# Side-chain choices in a minibinder against ATP synthase subunit delta

The surface covered by the binder lay on subunit delta of the chromatophore ATP synthase of Paulinella chromatophora. Neighbouring helices formed a hydrophobic groove bordered by charged and polar side chains, with a loop carrying valine and leucine at one end.

Target sequence: MPLLNSIATPYSEALLQVAEARGESEQTANQVKELLQIWESSPELRNAMTSQVLEPEAKKAALMKLFSEQLTPAFTNLLKLLADRKRISALEAVLLRFLELYRDIHRIALAEVTSAIPLNEEQKELLRKKIQVVAGTNNVELKLLVDPSMIGGFIVSVGSQVIDASLAGQVRRLGLALAKLG

Starting design, a 70-residue minibinder: SEAGLSPAQRALFARLRARGIDPYEYVASWDPNDPLAAASFAAGLTPEEYLERFIDRAGDRVDRILRRKQ

The predicted pose of the binder on its target:
């Protein structure tokens, strides 16, 4: 999806610029996250917006019916613009890129945490504090994913750094230690 | 053959013919790998009808998600 990311950036920058100028950037970022949640959980929506069997006007009308009363005017206008330019297929990329830009200017570190079972609040706070030190910022956003196929523990990704505290990772590290002795 | 179509699919063909649209040519124009086309045909709906049904069913969930953060 590198081509969609290239196309996405101008739209993401424009939305952020308008949202910042209007003092709406945090509200907009929250709405972007919520729309992404809907997008990820709605195969019917994704299939419709990426389909070539629907006219652009039908896609635009659907987006307006679903979202226009709940979104800022600038965000609503972005949806209309993507529909008018026949670039609705880039919507997910635009929203993801917007959040990257938003986090950059507000110095928010994104930490993606995969665990075998849902983390409790004490575990989340402990992880947040550790990540604050690693990332050098007090602003940490956790993106939590539960993967029941993991044997145990968790994996944390912050930028390019990965902290693998899974049981599988522990077994692998033990295997490396044993190989060095022989 | 239309004998292998569900009642909903036969009703779709009837609606298409009433609009002057050849149902076989209409369906043949779809990309067979397009998930919307597959789902709408299985339901006996045009892609537009299928989308409208989704909007009607999804509106409350969308409103809850967008309002819970406010």
């Amino acid at each position: 999806m590198p081509l969609l990311n290239s196309i996405a950036t101008p739209y993401s920058e424009a939305l952020l610029q308008v949202a910042e100028a209007r003092g709406e950037s945090e509200q907009t970022a929250n709405q972007v996250k919520e729309l992404l949640q809907i997008w990820e959980s709605s195969p019917e929506l994704r299939n419709a917006m990426t389909s070539q069997v629907l006219e652009p006007e039908a896609k635009k009308a659907a987006l307006m019916k679903l979202f226009s009363e709940q979104l800022t005017p600038a965000f609503t206008n972005l949806l209309k613009l993507l529909a008018d330019r026949k670039r609705i297929s880039a919507l997910e990329a635009v929203l993801l890129r917007f959040l990257e830009l938003y986090r950059d200017i507000h110095r928010i570190a994104l930490a993606e945490v995969t665990s075998a079972i849902p983390l409790n609040e004490e575990q989340k706070e402990l992880l947040r504090k550790k990540i604050q030190v690693v990332a050098g910022t007090n602003n940490v956003e956790l993106k939590l994913l539960v993967d029941p196929s993991m044997i145990g523990g968790f994996i944390v990704s912050v930028g390019s750094q990965v902290i693998d505290a899974s049981l599988a990772g522990q077994v692998r590290r033990l295997g490396l230690a044993l190989a060095k002795l022989g | 053959s239309e004998a292998g179509l569900s009642p909903a699919q036969r009703a779709l063909f009837a609606r298409l013919r009433a609009r002057g649209i050849d149902p076989y040519e209409y369906v043949a124009s779809w990309d067979p790998n397009d998930p919307l086309a597959a789902a709408s045909f299985a339901a006996g709906l045009t892609p537009e009808e299928y989308l409208e049904r989704f909007i009607d069913r999804a509106g409350d969930r969308v409103d809850r998600i967008l309002r819970r953060k406010q």

The binder's fourth helix ran along the groove, over target residues Ile38, Leu45, Ala62, Leu66 and Phe67. Its third helix and the preceding loop met the target from Asn47 to Leu54.

Nothing here was measured; all structures and effects on binding were computed. Each design was built from the best one so far, called the working design, and compared with it.

## Design 1: F54Q

Given F54Q, binding was expected to be greatly diminished. Binder Phe54, in the fourth helix, had rested against target Ser42, Glu44 and Leu45, whereas the glutamine variant could not be placed reliably on the target. A polar amide was probably a poor substitute for a hydrophobic ring beside that leucine. Phe54 was retained.

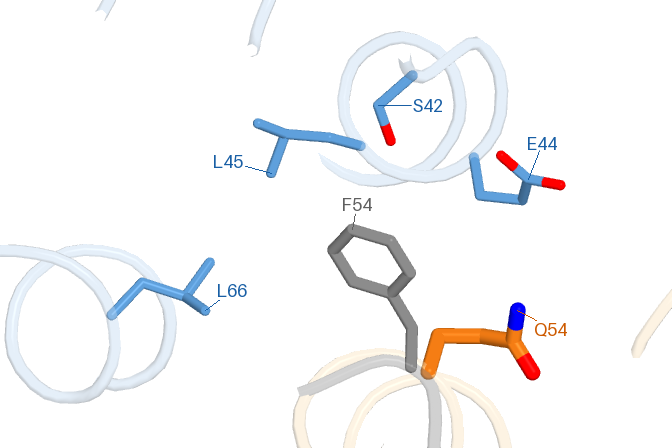
F54Q, with the old side chain in gray, the new one in orange, and target Ser42, Glu44, Leu45 and Leu66 in blue. These views use one predicted model apiece and draw its polar contacts as dashes; the text follows the consensus of the predictions, so the two can differ.

## Design 2: Y50E

For the Y50E variant, predicted affinity stayed about level with that of the working design. Binder Tyr50, in the fourth helix, had only grazed target Glu44, and glutamate made no lasting contact, suggesting a peripheral position. Elsewhere, binder Asp63 gained a hydrogen bond to target Gln70, while binder Leu36 lost contact with target Ala48. The mutation was not adopted.

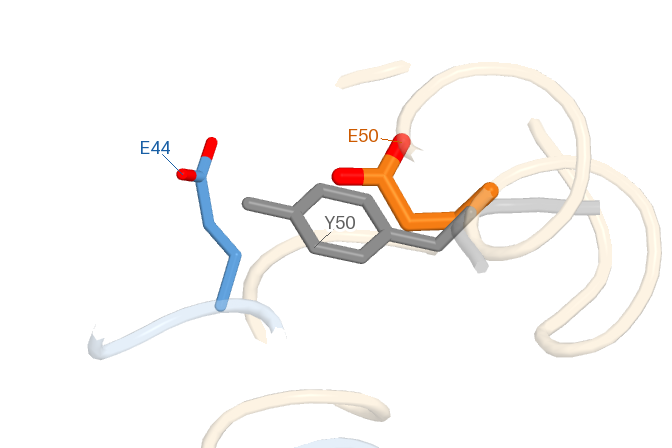
Y50E beside target Glu44.

## Design 3: D34M, L36I and I55D

The predicted result of D34M, L36I and I55D was much poorer binding. Binder Asp34, in a loop, had formed a hydrogen bond to target Ser51, and binder Leu36 had covered target Ala48, Ser51, Val53 and Leu54. In the fourth helix, Ile55 had lain against target Ala62, Lys65 and Leu66.

The variant gave no dependable bound structure. Burying a charged aspartate in the groove was a plausible cause, but the three effects could not be separated. None of the mutations was kept.

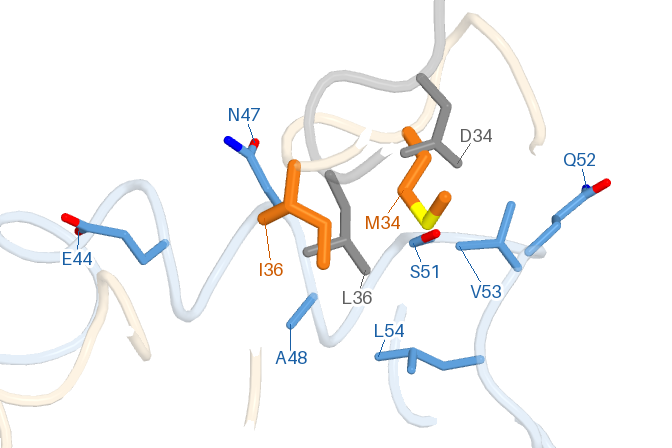
L36I and D34M, with the variant superimposed on the earlier design's pose, near target Asn47, Ala48, Ser51, Val53 and Leu54.

## Design 4: A58V

In the A58V variant, the modelled interaction with the target was strengthened. Binder Ala58, in the fourth helix, had made no consistent contact, whereas valine reached target Leu66. Its two extra methyl groups probably filled unused hydrophobic space.

Binder Arg57 also gained a salt bridge to target Glu44, and binder Ile65 reached target Gln37, although the hydrogen bond from binder Arg61 to target Ser41 disappeared. This variant became the working design.

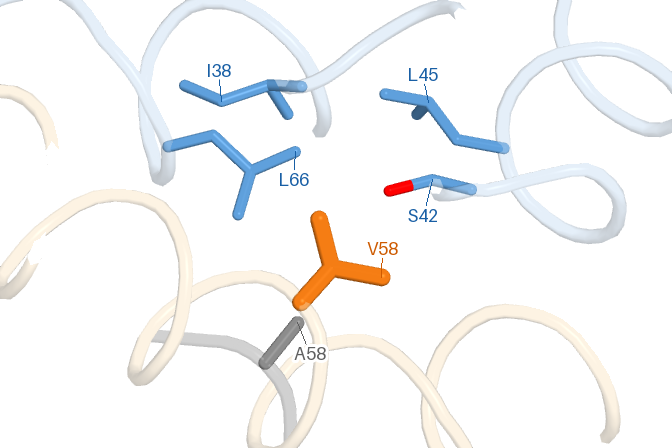
A58V among target Ile38, Ser42, Leu45 and Leu66.

## Design 5: I65T

With I65T, predicted affinity was diminished relative to the working design. Binder Ile65, late in the fourth helix, had touched target Glu34, Gln37 and Ile38. Threonine no longer reached Gln37, and binder Leu66 lost contact with target Ile38. Although threonine shares the branching of isoleucine, its smaller, more polar side chain probably covered this patch less well. Ile65 stayed.

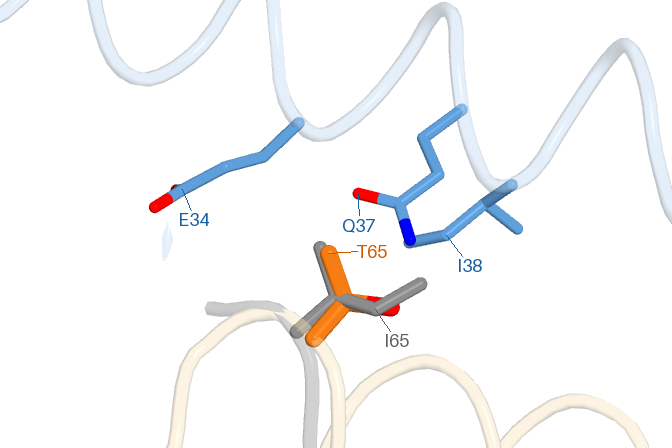
I65T facing target Glu34, Gln37 and Ile38.

## Design 6: I55T, L66V and R68K

As for I55T, L66V and R68K, the binder was predicted to bind worse. In the fourth helix, Thr55 preserved the contacts of isoleucine with target Lys65 and Leu66. Binder Leu66, however, had nestled among target Gln31, Glu34, Ile38, Phe67, Gln70 and Leu71, and valine reached only Gln70. In the binder's tail, Lys68 lost both the salt bridge to target Glu69 and the contact with target Gln70 that arginine had made.

Binder Arg61 and Val62 also parted from target Ser42 and Leu66, respectively. Shortening the leucine plausibly contributed, but its effect was not isolated. All three mutations were discarded.

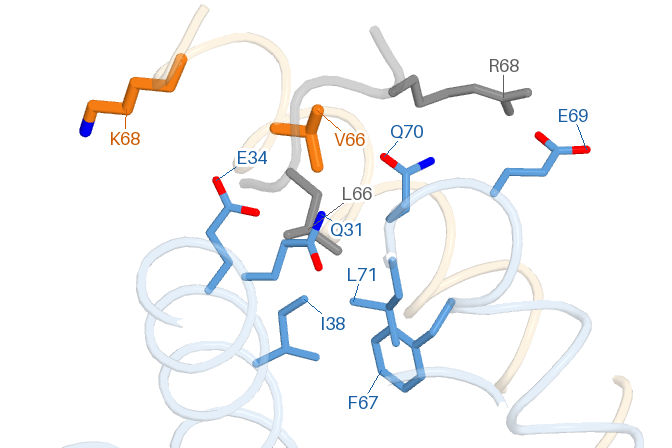
L66V and R68K with target Glu34, Ile38, Phe67, Glu69, Gln70 and Leu71.

## Design 7: P47E

Given P47E, the expected binding was sharply reduced. Binder Pro47, at the start of the fourth helix, had sat against target Val53 and Leu54, and no trustworthy arrangement emerged with glutamate. Proline suits the first turn of a helix and offers a compact nonpolar surface, so a flexible, charged replacement may have sacrificed both advantages. Pro47 was retained.

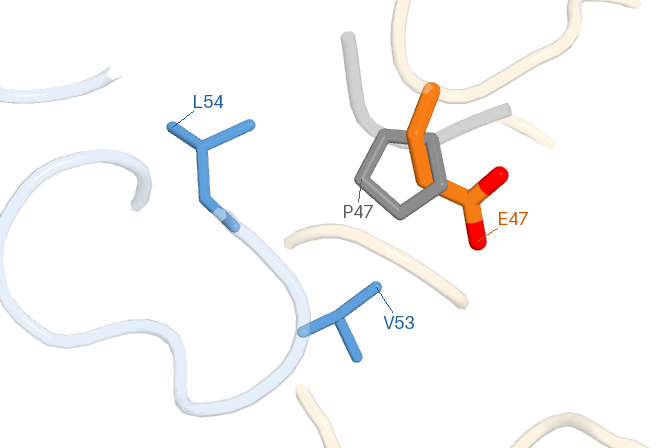
P47E next to target Val53 and Leu54.

## Design 8: R68F

For the R68F variant, computed affinity fell below that of the working design. Arg68, in the binder's tail, had paired with target Glu69 and leaned on target Gln70, while phenylalanine found no stable partner. Binder Ile55 and Val62 also lost contact with target Leu66. An uncharged ring could not replace the salt bridge, which may explain part of the decline. The mutation was dropped.

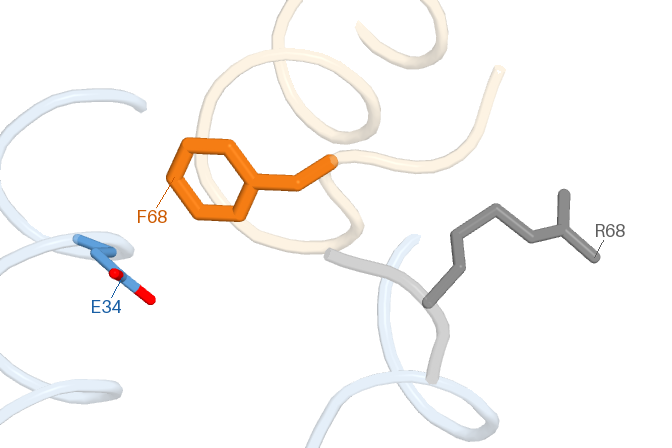
R68F, with the old binder superimposed on the new pose and target Glu34 drawn.

## Design 9: L36H

The predicted outcome of L36H was improved binding. Binder Leu36, in the third helix, had contacted target Ala48, Ser51, Val53 and Leu54. Histidine exchanged Val53 for target Asn47 and kept the others. Its flat, polar ring may have better suited a rim where asparagine and serine mingled with nonpolar groups, although no new hydrogen bond appeared. L36H joined A58V in the working design.

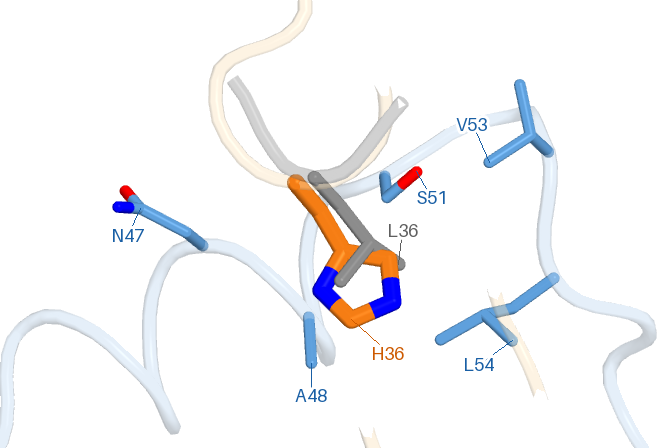
L36H with target Asn47, Ala48, Ser51, Val53 and Leu54.

## Design 10: R57Y

In the R57Y variant, the predicted interaction was weakened. Binder Arg57, in the fourth helix, had formed a salt bridge with target Glu44, but tyrosine made no persistent contact. The bridge between binder Asp56 and target Lys65 also disappeared. Lost charge pairing may have contributed, though this design could not distinguish removal of arginine from a poor fit of the bulky ring. Arg57 remained.

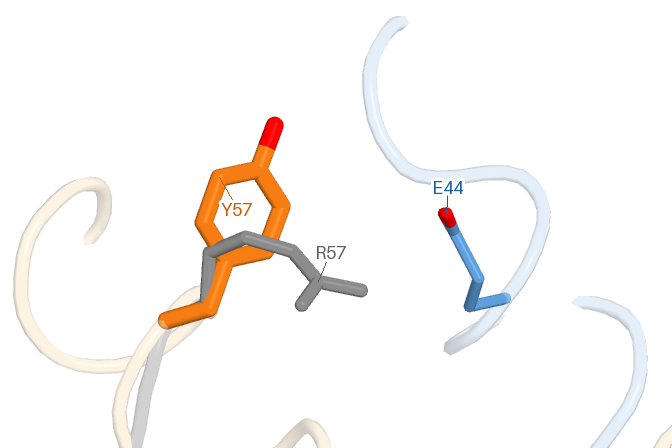
R57Y near target Glu44.

## Design 11: E48L, R61S and I65V

With E48L, R61S and I65V, modelled affinity stood below that of the working design. All three lay in the binder's fourth helix. Glu48 had rested on target Leu54, whereas leucine merely brushed target Leu54 and Ala58. Ser61 lacked the hydrogen bond that arginine had made to target Ser42, and Val65 kept target Glu34 and Ile38 but lost Gln37, as threonine had.

New contacts elsewhere, including a hydrogen bond from binder Tyr50 to target Glu44, did not compensate. Reduced side-chain reach was a possible explanation, with no single mutation identifiable as the cause. The working design was unchanged.

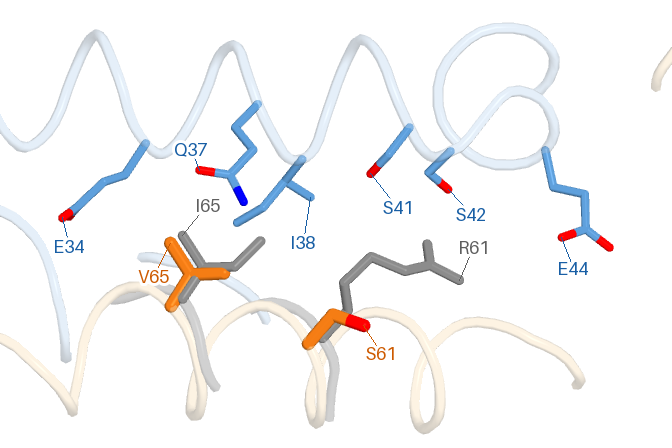
I65V and R61S with target Glu34, Gln37, Ile38, Ser41, Ser42 and Glu44.

## Design 12: V27I, F54I and R67G

As for V27I, F54I and R67G, the binder ended up with better predicted binding. Binder position 27, in the second helix, had no regular target contact before or after, and position 67, in the tail, still only skimmed target Gln70. Binder Ile54 contacted target Glu44 and Leu45 just as phenylalanine had. Taken with F54Q, this suggested that the position needed hydrophobic character but not a ring.

The mutated residues' own contacts did not explain the gain. The fourth helix may have settled differently, since binder Leu51 gained target Leu54 and Ala58, and binder Ile55 gained target Ala62. Meanwhile, binder His36, Asp56 and Asp63 lost their links to target Asn47, Lys65 and Gln70, respectively. The three mutations were carried forward as a group.

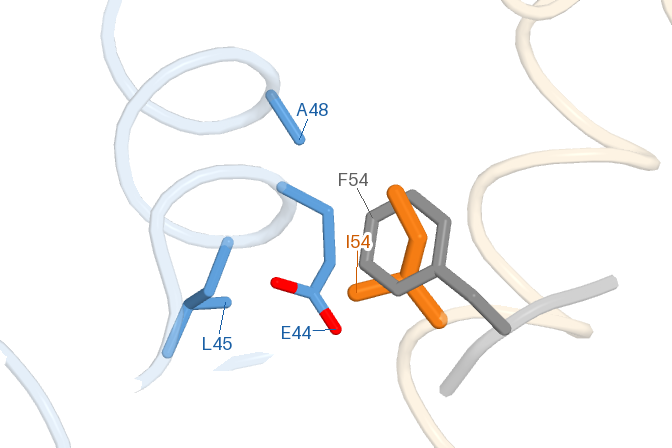
F54I beside target Glu44, Leu45 and Ala48.

## Design 13: F13H, H36F and V58I

Given F13H, H36F and V58I, binding was expected to be diminished. Binder position 13, in the first helix, engaged the target in neither form. Binder Phe36 added target Asn47 and Val53 to the contacts of histidine, while binder Ile58 kept target Leu45 and Leu66 but lost the contact of valine with target Glu44.

Despite some gains elsewhere, binder Asp34 lost its hydrogen bond to the backbone of target Gln52, and binder Arg61 its salt bridge to target Glu44. The larger side chains may have displaced these polar pairs, or F13H may have disturbed the binder's fold. The variant was set aside.

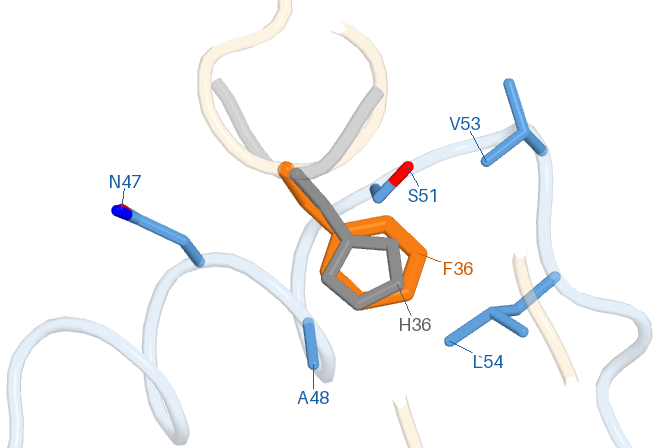
H36F among target Asn47, Ala48, Ser51, Val53 and Leu54.

## Design 14: D34V, P35Q and H36T

For the variant with D34V, P35Q and H36T, predicted affinity fell steeply. Binder Asp34 had formed hydrogen bonds to target Ser51 and the Gln52 backbone, and valine held no contact at all. In the third helix, Gln35 touched target Asn47 as proline had. Binder Thr36 lost target Leu54 but formed hydrogen bonds to the target backbone at Asn47 and Ala48.

Binder Trp30 also left target Val53, while binder Arg15 and Arg19 reached the backbone of the same target loop, suggesting a rearrangement. Loss of the aspartate's hydrogen bonds or the proline's rigidity could have contributed. None of these mutations was adopted.

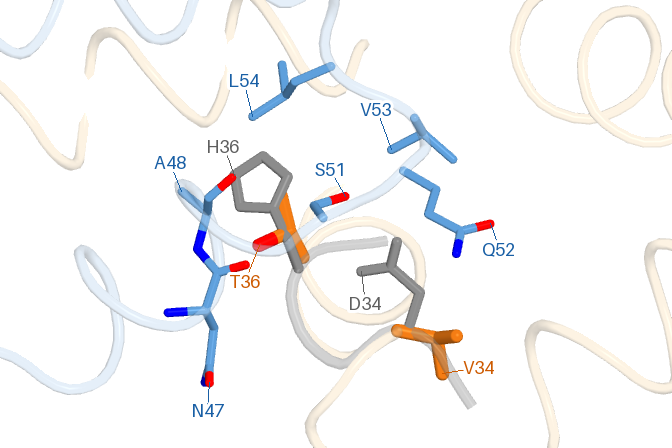
H36T and D34V with target Asn47, Ala48, Ser51, Gln52, Val53 and Leu54.

## Design 15: H36N, R57N and D63Y

The net prediction for H36N, R57N and D63Y was essentially unaffected binding. Binder Asn36 gave up target Leu54 but gained contact with target Asn47 and a hydrogen bond to target Ser51, consistent with a rim that accepted polar groups.

In the fourth helix, Arg57 had by now only grazed target Glu44, as did asparagine, so there was probably little to lose. Binder Tyr63 lost a marginal contact with target Gln70, and binder Lys69 gained a salt bridge to target Glu34. Opposing effects may have cancelled, and the working design was left as it was.

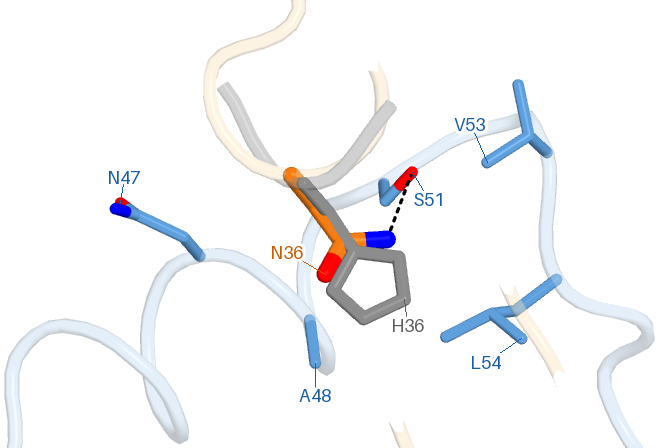
H36N facing target Asn47, Ala48, Ser51, Val53 and Leu54.

## The resulting design and the target's preferences

Design 12 was the best overall, with far better predicted binding than the starting design. It carried V27I, L36H, F54I, A58V and R67G, and its interface was modelled with confidence.

Final sequence: SEAGLSPAQRALFARLRARGIDPYEYIASWDPNDPHAAASFAAGLTPEEYLERIIDRVGDRVDRILGRKQ

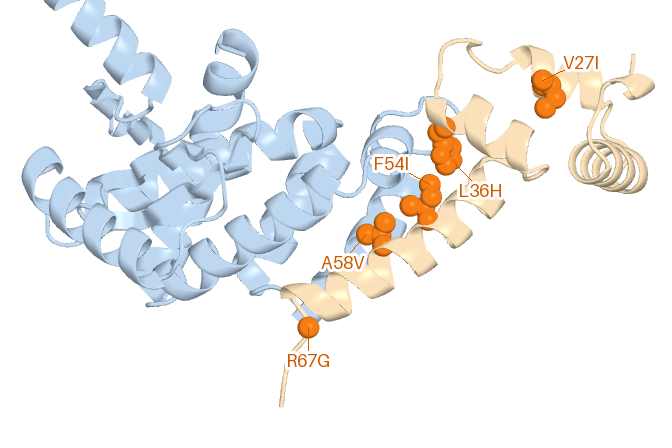
The whole final complex, with the target in pale blue, the binder in pale orange and the side chains that differ from the start as orange spheres.

The predictions favored a continuous nonpolar face on the binder's fourth helix. Binder Pro47 and Leu51 covered the region around target Leu54; binder Ile54, Ile55 and Val58 covered target Leu45, Ala62 and Leu66; and binder Val62, Ile65 and Leu66 gathered around target Ile38. Valine was preferred to alanine at binder position 58, and isoleucine to threonine at 65.

Along the edges, the favored design used polar side chains. Binder Asp34 formed hydrogen bonds to target Ser51 and Gln52, histidine outperformed leucine at binder position 36, and binder Glu52 and Arg61 paired with target Lys65 and Glu44, respectively.

The predictions argued most strongly against polar or charged groups on the binder's nonpolar face, as in F54Q and P47E. They also disfavored aromatic replacements for salt-bridging arginines at binder positions 57 and 68. With less certainty, because the mutations came in groups, they favored keeping binder position 55 hydrophobic, leaving positions 61 and 66 unshortened, and preserving the segment from Asp34 to Pro35.